Designing a minibinder against NirD

The target is NirD, the small subunit of a bacterial nitrite reductase. Its binding site consists mainly of strands and loops, with exposed backbone and a mix of nonpolar and charged side chains.

Target sequence: MEARSARACWETDVDSPADGRSIDLGTVDAIPVGEGRAYRVGGKTVAVFRPRDGRLYALDNRCPHRAGSLADGIVGGGAVICPLHGWKFELASGRCLNESARVRSYPVVLMDGRMILLLEGEA

Starting binder, 66 residues: QPLFIELVFDGKNYTIQISYPASALSKRMAKRIIELIEMALKKNKKFDPKSRKEAKKLIKLLRKKQ

Here is the predicted structure of the unmutated complex.
Amino acid sequence: MEARSARACWETDVDSPADGRSIDLGTVDAIPVGEGRAYRVGGKTVAVFRPRDGRLYALDNRCPHRAGSLADGIVGGGAVICPLHGWKFELASGRCLNESARVRSYPVVLMDGRMILLLEGEA
Amino acid sequence: QPLFIELVFDGKNYTIQISYPASALSKRMAKRIIELIEMALKKNKKFDPKSRKEAKKLIKLLRKKQ
Repeated sequence: MEARSARACWETDVDSPADGRSIDLGTVDAIPVGEGRAYRVGGKTVAVFRPRDGRLYALDNRCPHRAGSLADGIVGGGAVICPLHGWKFELASGRCLNESARVRSYPVVLMDGRMILLLEGEA
Repeated sequence: QPLFIELVFDGKNYTIQISYPASALSKRMAKRIIELIEMALKKNKKFDPKSRKEAKKLIKLLRKKQ
């Protein structure tokens, strides 16, 4: 169990994937409903979101505007709002809804209470 | 057209939840998702026939992406 502190760049480190295609991020209960958490995987940080609809979504954590942490953003209406300058990203696609930008999205599978992140192969 | 693929646990049946546009899936990701679904079907011998039917339908959809 991790100690929780202020909203800073707190990340959960995860072991390397067995074949570089999928990573077990641990129990879904680590993410309170309505929130997101940052996971450091293989040299990048992925934000995983658990909106109130019970689905899981994963985006690159770094907002392209000023590198804000999307995991710390406000989740609602199928989107996350970056806490720095209010750029709004659609959770399903990573598309910014109010600017011409996007972040990469990743499939995340909830299976037997565990979150399994799928990576785009070796890329 | 985004495709959101969802099978969820309803308190009695083990299912897989995926909410991701099918158009964005690579062949390798689709293959891995199929493997995960097949693993879940083998692991959960108590089945809701509707959930099993949905899982097989999803597998067929994912195989067409390949």

The binder's second strand pairs with the target's backbone at Leu110, while its first helix lies over the target's Pro107, Val109, Met111 and Leu118. All structures and binding effects here are model predictions, and experiments might show otherwise. Every substitution is in the binder, and each mutant is built from and compared with the current lead, initially the starting design.

Problem: What does Leu25→Lys do in the binder's loop before the helix?

Solution: The modelled interaction gets weaker. Leu25 rests against the target's Pro107, and with lysine the binder cannot be placed reliably. A charged side chain probably suits that nonpolar ring poorly.

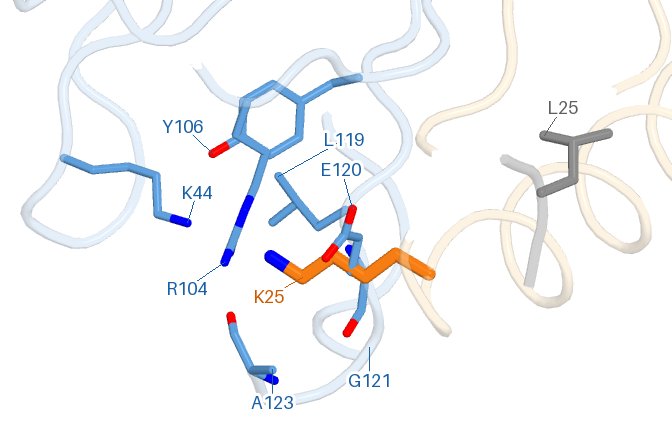
Leu25→Lys overlaid on the earlier design's pose near target Tyr106, Leu119 and Glu120, with the old side chain gray, the new one orange and target residues blue. The close-ups each come from a single predicted structure, whose polar contacts are dashed; the text goes by what most predictions agree on, which may be fewer bonds.

Problem: What follows from Phe4→Trp + Pro21→Met, in the first and second strands?

Solution: The modelled interaction stays about the same, so the current lead stands. Phe4 has no consistent target contact, and tryptophan only grazes the target's Arg55. Position 21 exchanges the target's Ala92 for Ser93, so the pair seems to add little useful surface.

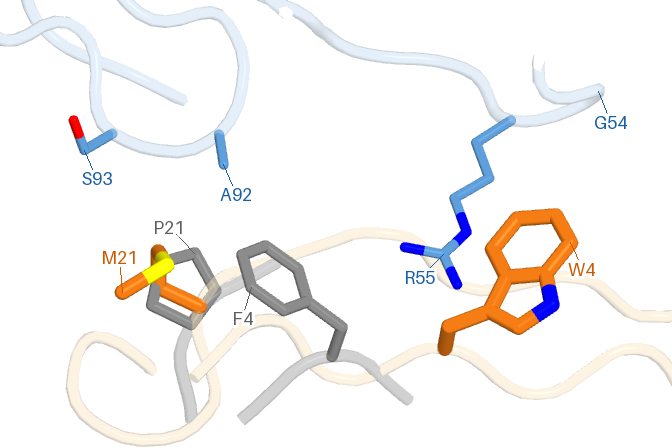
Phe4→Trp + Pro21→Met with target Gly54, Arg55, Ala92 and Ser93.

Problem: How does Leu36→Tyr fare in the helix?

Solution: It weakens the modelled interaction. Leu36 sits against the target's Val109 and Met111, whereas the mutant has no dependable predicted placement. A larger, rigid ring with a hydroxyl may fit this greasy patch badly.

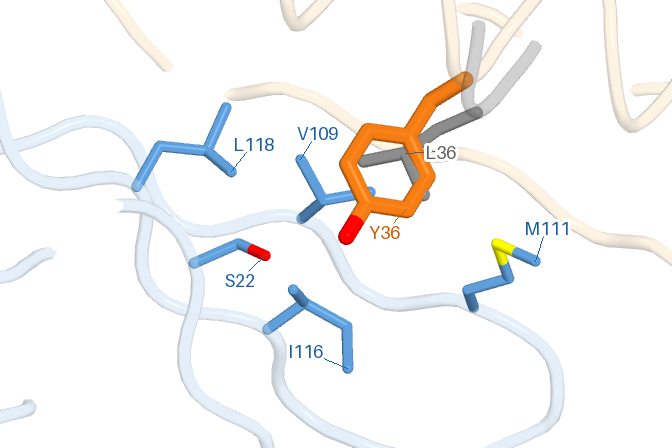
Leu36→Tyr with target Val109, Met111, Ile116 and Leu118.

Problem: What is the effect of Tyr14→His + Met29→Gln, in a loop and the helix?

Solution: The modelled interaction gets stronger, and this mutant becomes the current lead. Tyr14 touches the target's Met111 and Asp112; histidine leaves Met111 but hydrogen-bonds to Asp112. Met29 lies against the target's Pro107, Leu118, Leu119 and Glu120; glutamine keeps Pro107 and Glu120 and hydrogen-bonds to the Leu118 backbone. The new polar contacts may help, but neither substitution can be credited alone.

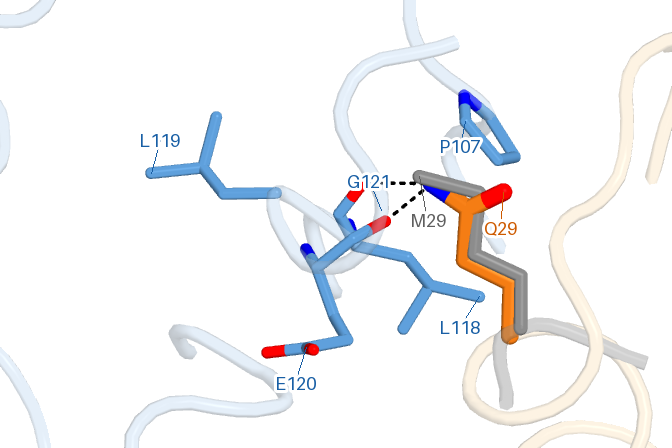
Met29→Gln, one of the two substitutions, with target Pro107, Leu118, Leu119 and Glu120.

Problem: What happens with Ile16→Phe in the second strand?

Solution: A stronger modelled interaction makes this the current lead. Both side chains contact the target's Val109, and the hydrogen bonds just gained by His14 and Gln29 disappear. The ring may fill the space better, though the contacts alone do not explain the gain.

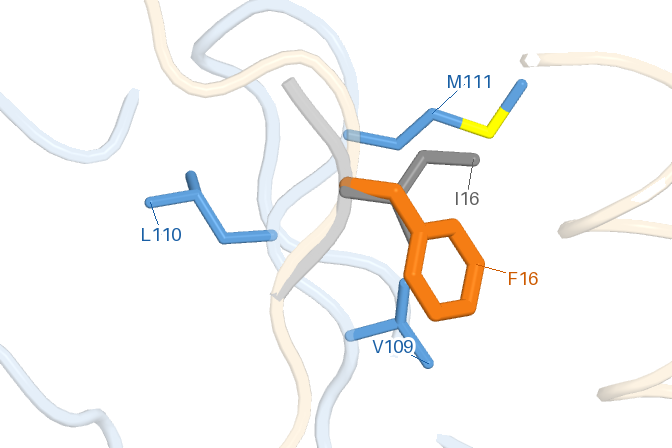
Ile16→Phe with target Val109, Leu110 and Met111.

Problem: How does the helix respond to Ile33→Pro?

Solution: The modelled interaction gets much weaker. Ile33 meets the target's Leu118, but with proline the binder's position becomes uncertain. Proline lacks the backbone NH that a helix needs, so it probably distorts this segment as well as removing a nonpolar contact.

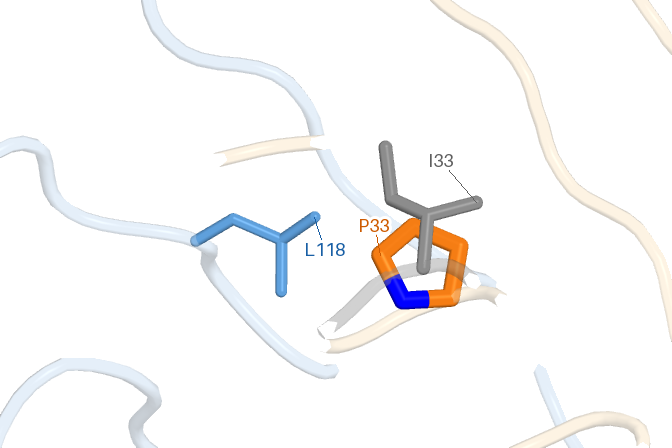
Ile33→Pro with target Leu118.

Problem: What does Arg32→Gln do in the helix?

Solution: There is little change in the modelled interaction, and the current lead stays. Arg32 forms a salt bridge with the target's Asp19 and a hydrogen bond to Ser22, but sits near the similarly charged Arg21. Glutamine instead touches the target's Leu118. The binder's Gln29 regains its hydrogen bond, while its Glu35 loses a salt bridge to Arg21. Gains and losses appear to cancel.

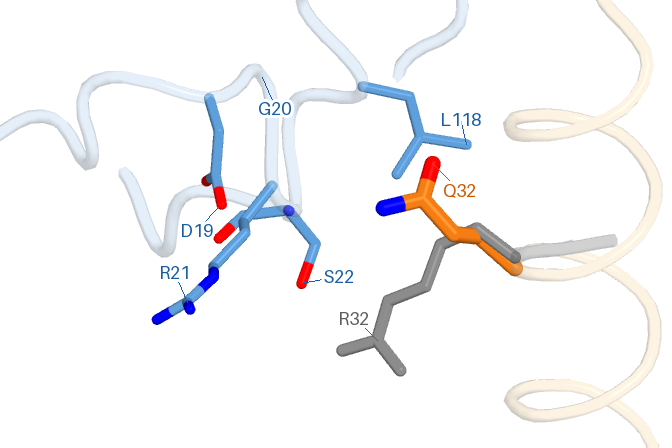
Arg32→Gln with target Asp19, Arg21, Ser22 and Leu118.

Problem: What comes of Tyr20→Trp in the second strand?

Solution: The modelled interaction weakens sharply. Tyr20 lies along the target's Ser105, Tyr106 and Pro107, hydrogen-bonding to both the side chain and backbone of Ser105. Tryptophan loses all this and merely brushes the target's Ala92; the salt bridges of the binder's Arg32 and Glu35 also go. The larger ring, lacking a hydroxyl, apparently cannot take tyrosine's place.

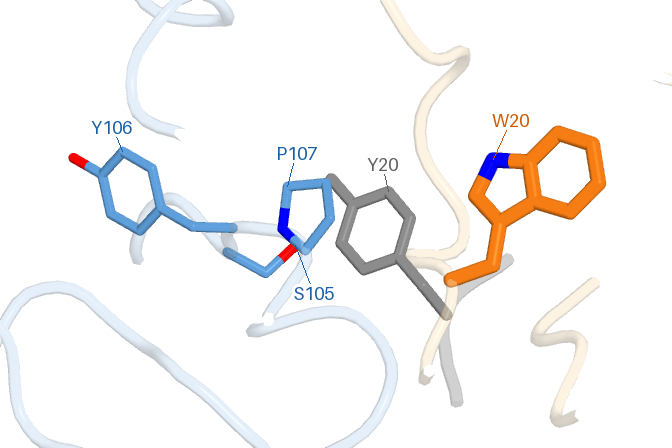
Tyr20→Trp with target Ser105, Tyr106 and Pro107.

Problem: How does the helical pair Glu35→Arg + Leu36→Ile perform?

Solution: The result is a far weaker modelled interaction. Reversing the charge at 35 replaces a salt bridge to the target's Arg21 with a contact to Val14. Where Leu36 sits against the target's Val109 and Met111, isoleucine only skims Val14, Met111 and Leu118. The binder's Arg32 also shifts from the target's Asp19 to Gly20. Lost attraction, looser packing or both could be responsible.

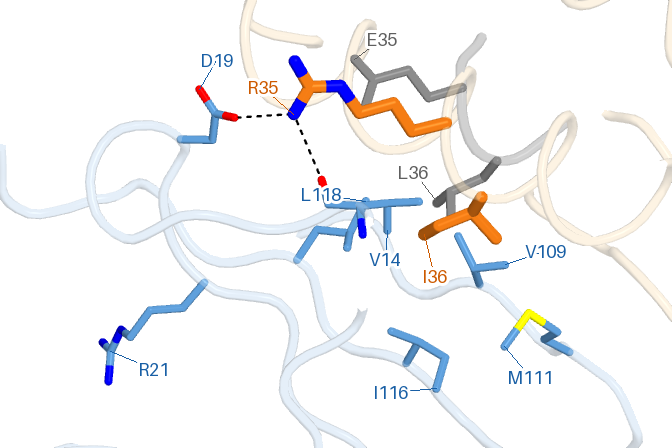
Glu35→Arg + Leu36→Ile with target Val14, Arg21, Val109, Met111 and Leu118.

Problem: What is the result of Gln29→Ile in the helix?

Solution: The modelled interaction gets weaker. Isoleucine keeps glutamine's contacts with the target's Pro107, Leu118 and Glu120 and adds Leu119. However, the binder's Tyr20 loses its hydrogen bond to the target's Ser105 side chain, and its Leu25 leaves Pro107. Branching close to the backbone may push these neighbours out of position.

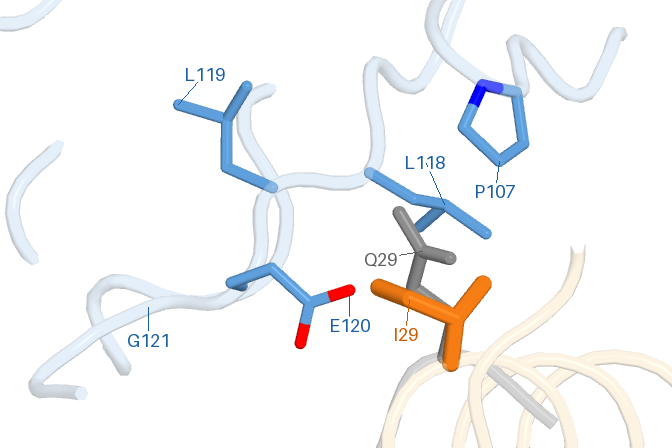
Gln29→Ile with target Pro107, Leu118, Leu119 and Glu120.

Problem: What does Tyr20→His do?

Solution: This substitution weakens the modelled interaction. Histidine still touches the target's Tyr106 and Pro107 but loses tyrosine's hydrogen bonds to Ser105, and the binder's Arg32 loses its salt bridge. With the tryptophan result, this suggests that tyrosine's reach and hydroxyl matter beyond simply having a ring.

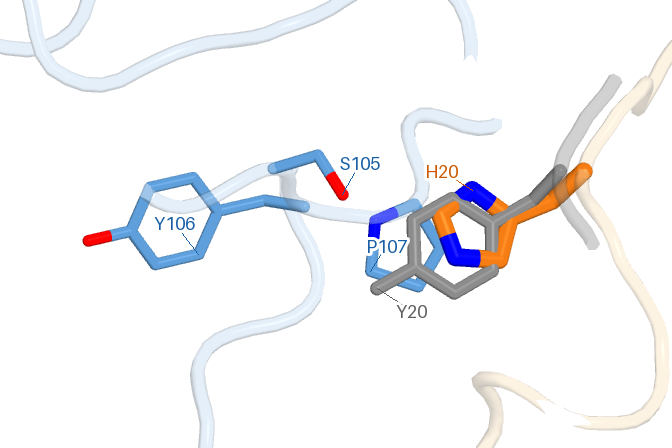
Tyr20→His with target Ser105, Tyr106 and Pro107.

Problem: How does Gln17→Trp fare in the second strand?

Solution: The modelled interaction comes out weaker. Both residues keep the backbone pairing and contact with the target's Leu110. Tryptophan spreads over the target's Gly54, Arg55 and Leu56 but gives up glutamine's hydrogen bond to the Gly54 backbone, and the binder's Arg32 again loses its salt bridge. Extra surface seemingly fails to repay the lost polar contacts.

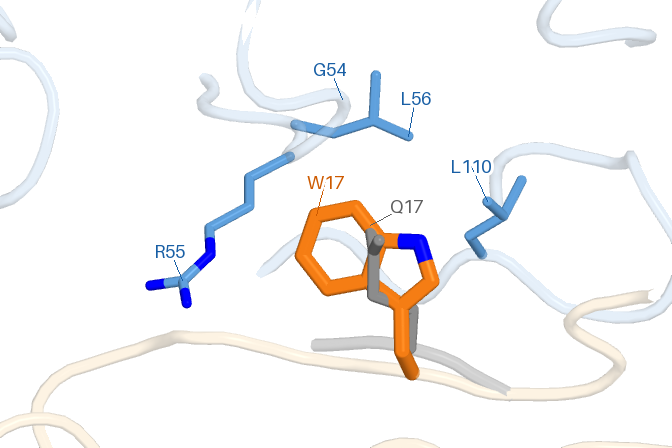
Gln17→Trp with target Gly54, Arg55, Leu56 and Leu110.

Problem: What follows from Ser19→Tyr in the same strand?

Solution: The modelled interaction strengthens, and the mutant becomes the current lead. Serine here touches only the target's Arg55, while tyrosine reaches Tyr57 too. The binder's Glu6 gains a salt bridge to Arg55, and its Phe4 moves from Arg55 to the target's Ala92. Rings sit well against arginine and other aromatics, which may explain the gain along with these shifts.

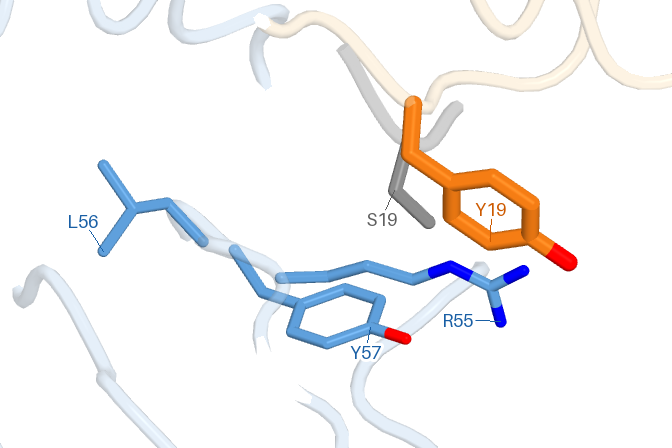
Ser19→Tyr with target Arg55, Leu56 and Tyr57.

Problem: What is the effect of Leu25→Phe in the loop?

Solution: The modelled interaction gets weaker. Phenylalanine preserves leucine's contact with the target's Pro107, but the binder's Leu36 loses the target's Met111. The extra bulk may nudge the helix. Since lysine also does worse, this position seems sensitive to shape as well as polarity.

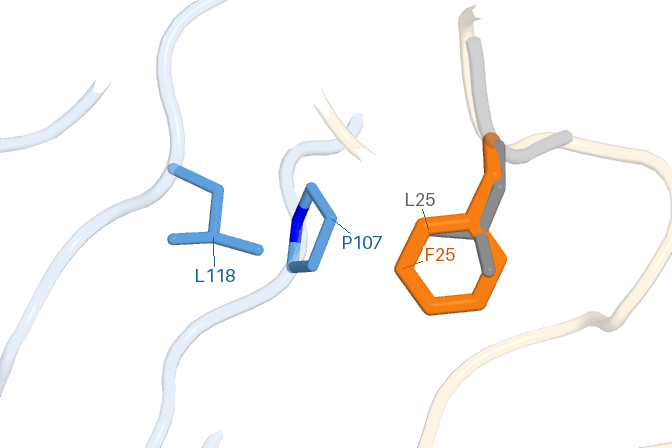
Leu25→Phe with target Pro107 and Leu118.

Problem: What happens with Phe4→Ile in the first strand?

Solution: A weaker modelled interaction results. Phe4 now rests against the target's Ala92, whereas isoleucine makes no lasting target contact, probably because it is too short.

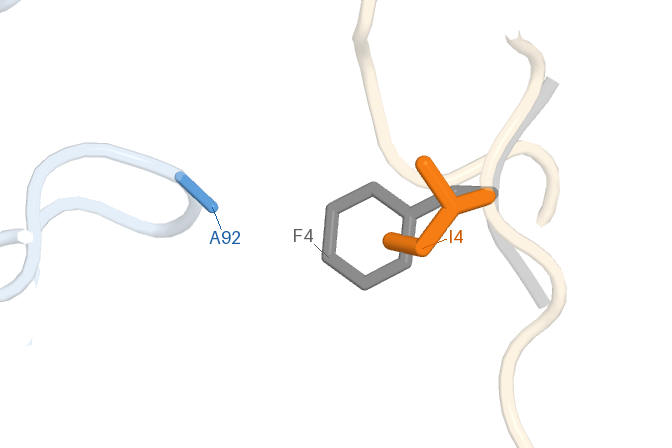
Phe4→Ile with target Ala92.

Problem: What does Arg32→Gln do with Tyr19 present in the binder?

Solution: The modelled interaction gets stronger, making this the current lead. Arg32 here contacts the target's Ser22 and Leu118, with a hydrogen bond to Ser22 but no salt bridge. Glutamine keeps only Leu118. Meanwhile the binder's His14 gains contacts with the target's Val28 and Leu110 and a backbone hydrogen bond with Asp112. With no salt bridge to sacrifice, the substitution may cost less than before, so an earlier neutral result can be worth revisiting.

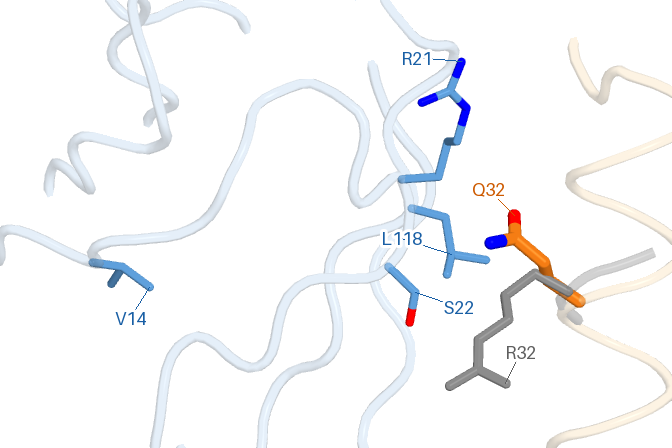
Arg32→Gln with target Val14, Arg21, Ser22 and Leu118.

This mutant is the best design overall, carrying Tyr14→His + Ile16→Phe + Ser19→Tyr + Met29→Gln + Arg32→Gln. Its modelled interaction is far stronger than the starting design's, and its interface is predicted with confidence.

Final sequence: QPLFIELVFDGKNHTFQIYYPASALSKRQAKQIIELIEMALKKNKKFDPKSRKEAKKLIKLLRKKQ

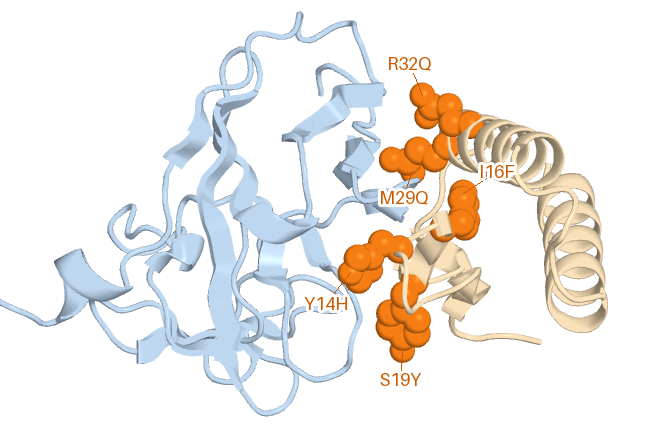
The whole final complex, with the target pale blue, the binder pale orange and side chains that differ from the start as orange spheres.

Against NirD, the predictions favor a binder whose residues 14 to 17 pair with the target's backbone at Leu110, Asp112 and Gly113. Along that strand they favor phenylalanine at 16 against the target's Val109 and Met111, glutamine at 17 for the Gly54 backbone, tyrosine at 19 against Arg55 and Tyr57, and tyrosine at 20 for Ser105 through Pro107. The neighbouring strand contributes Phe4 against the target's Ala92 and Glu6 opposite Arg55.

In the helix and preceding loop, they favor the binder's Leu25, Ile33 and Leu36 over the target's nonpolar Pro107, Leu118, Val109 and Met111, with neutral glutamines at 29 and 32 beside Leu118. They disfavor proline at 33, lysine or phenylalanine at 25, tyrosine at 36, isoleucine at 4 or 29, Arg35 combined with Ile36, and replacements that sacrifice the hydrogen bonds of Gln17 or Tyr20.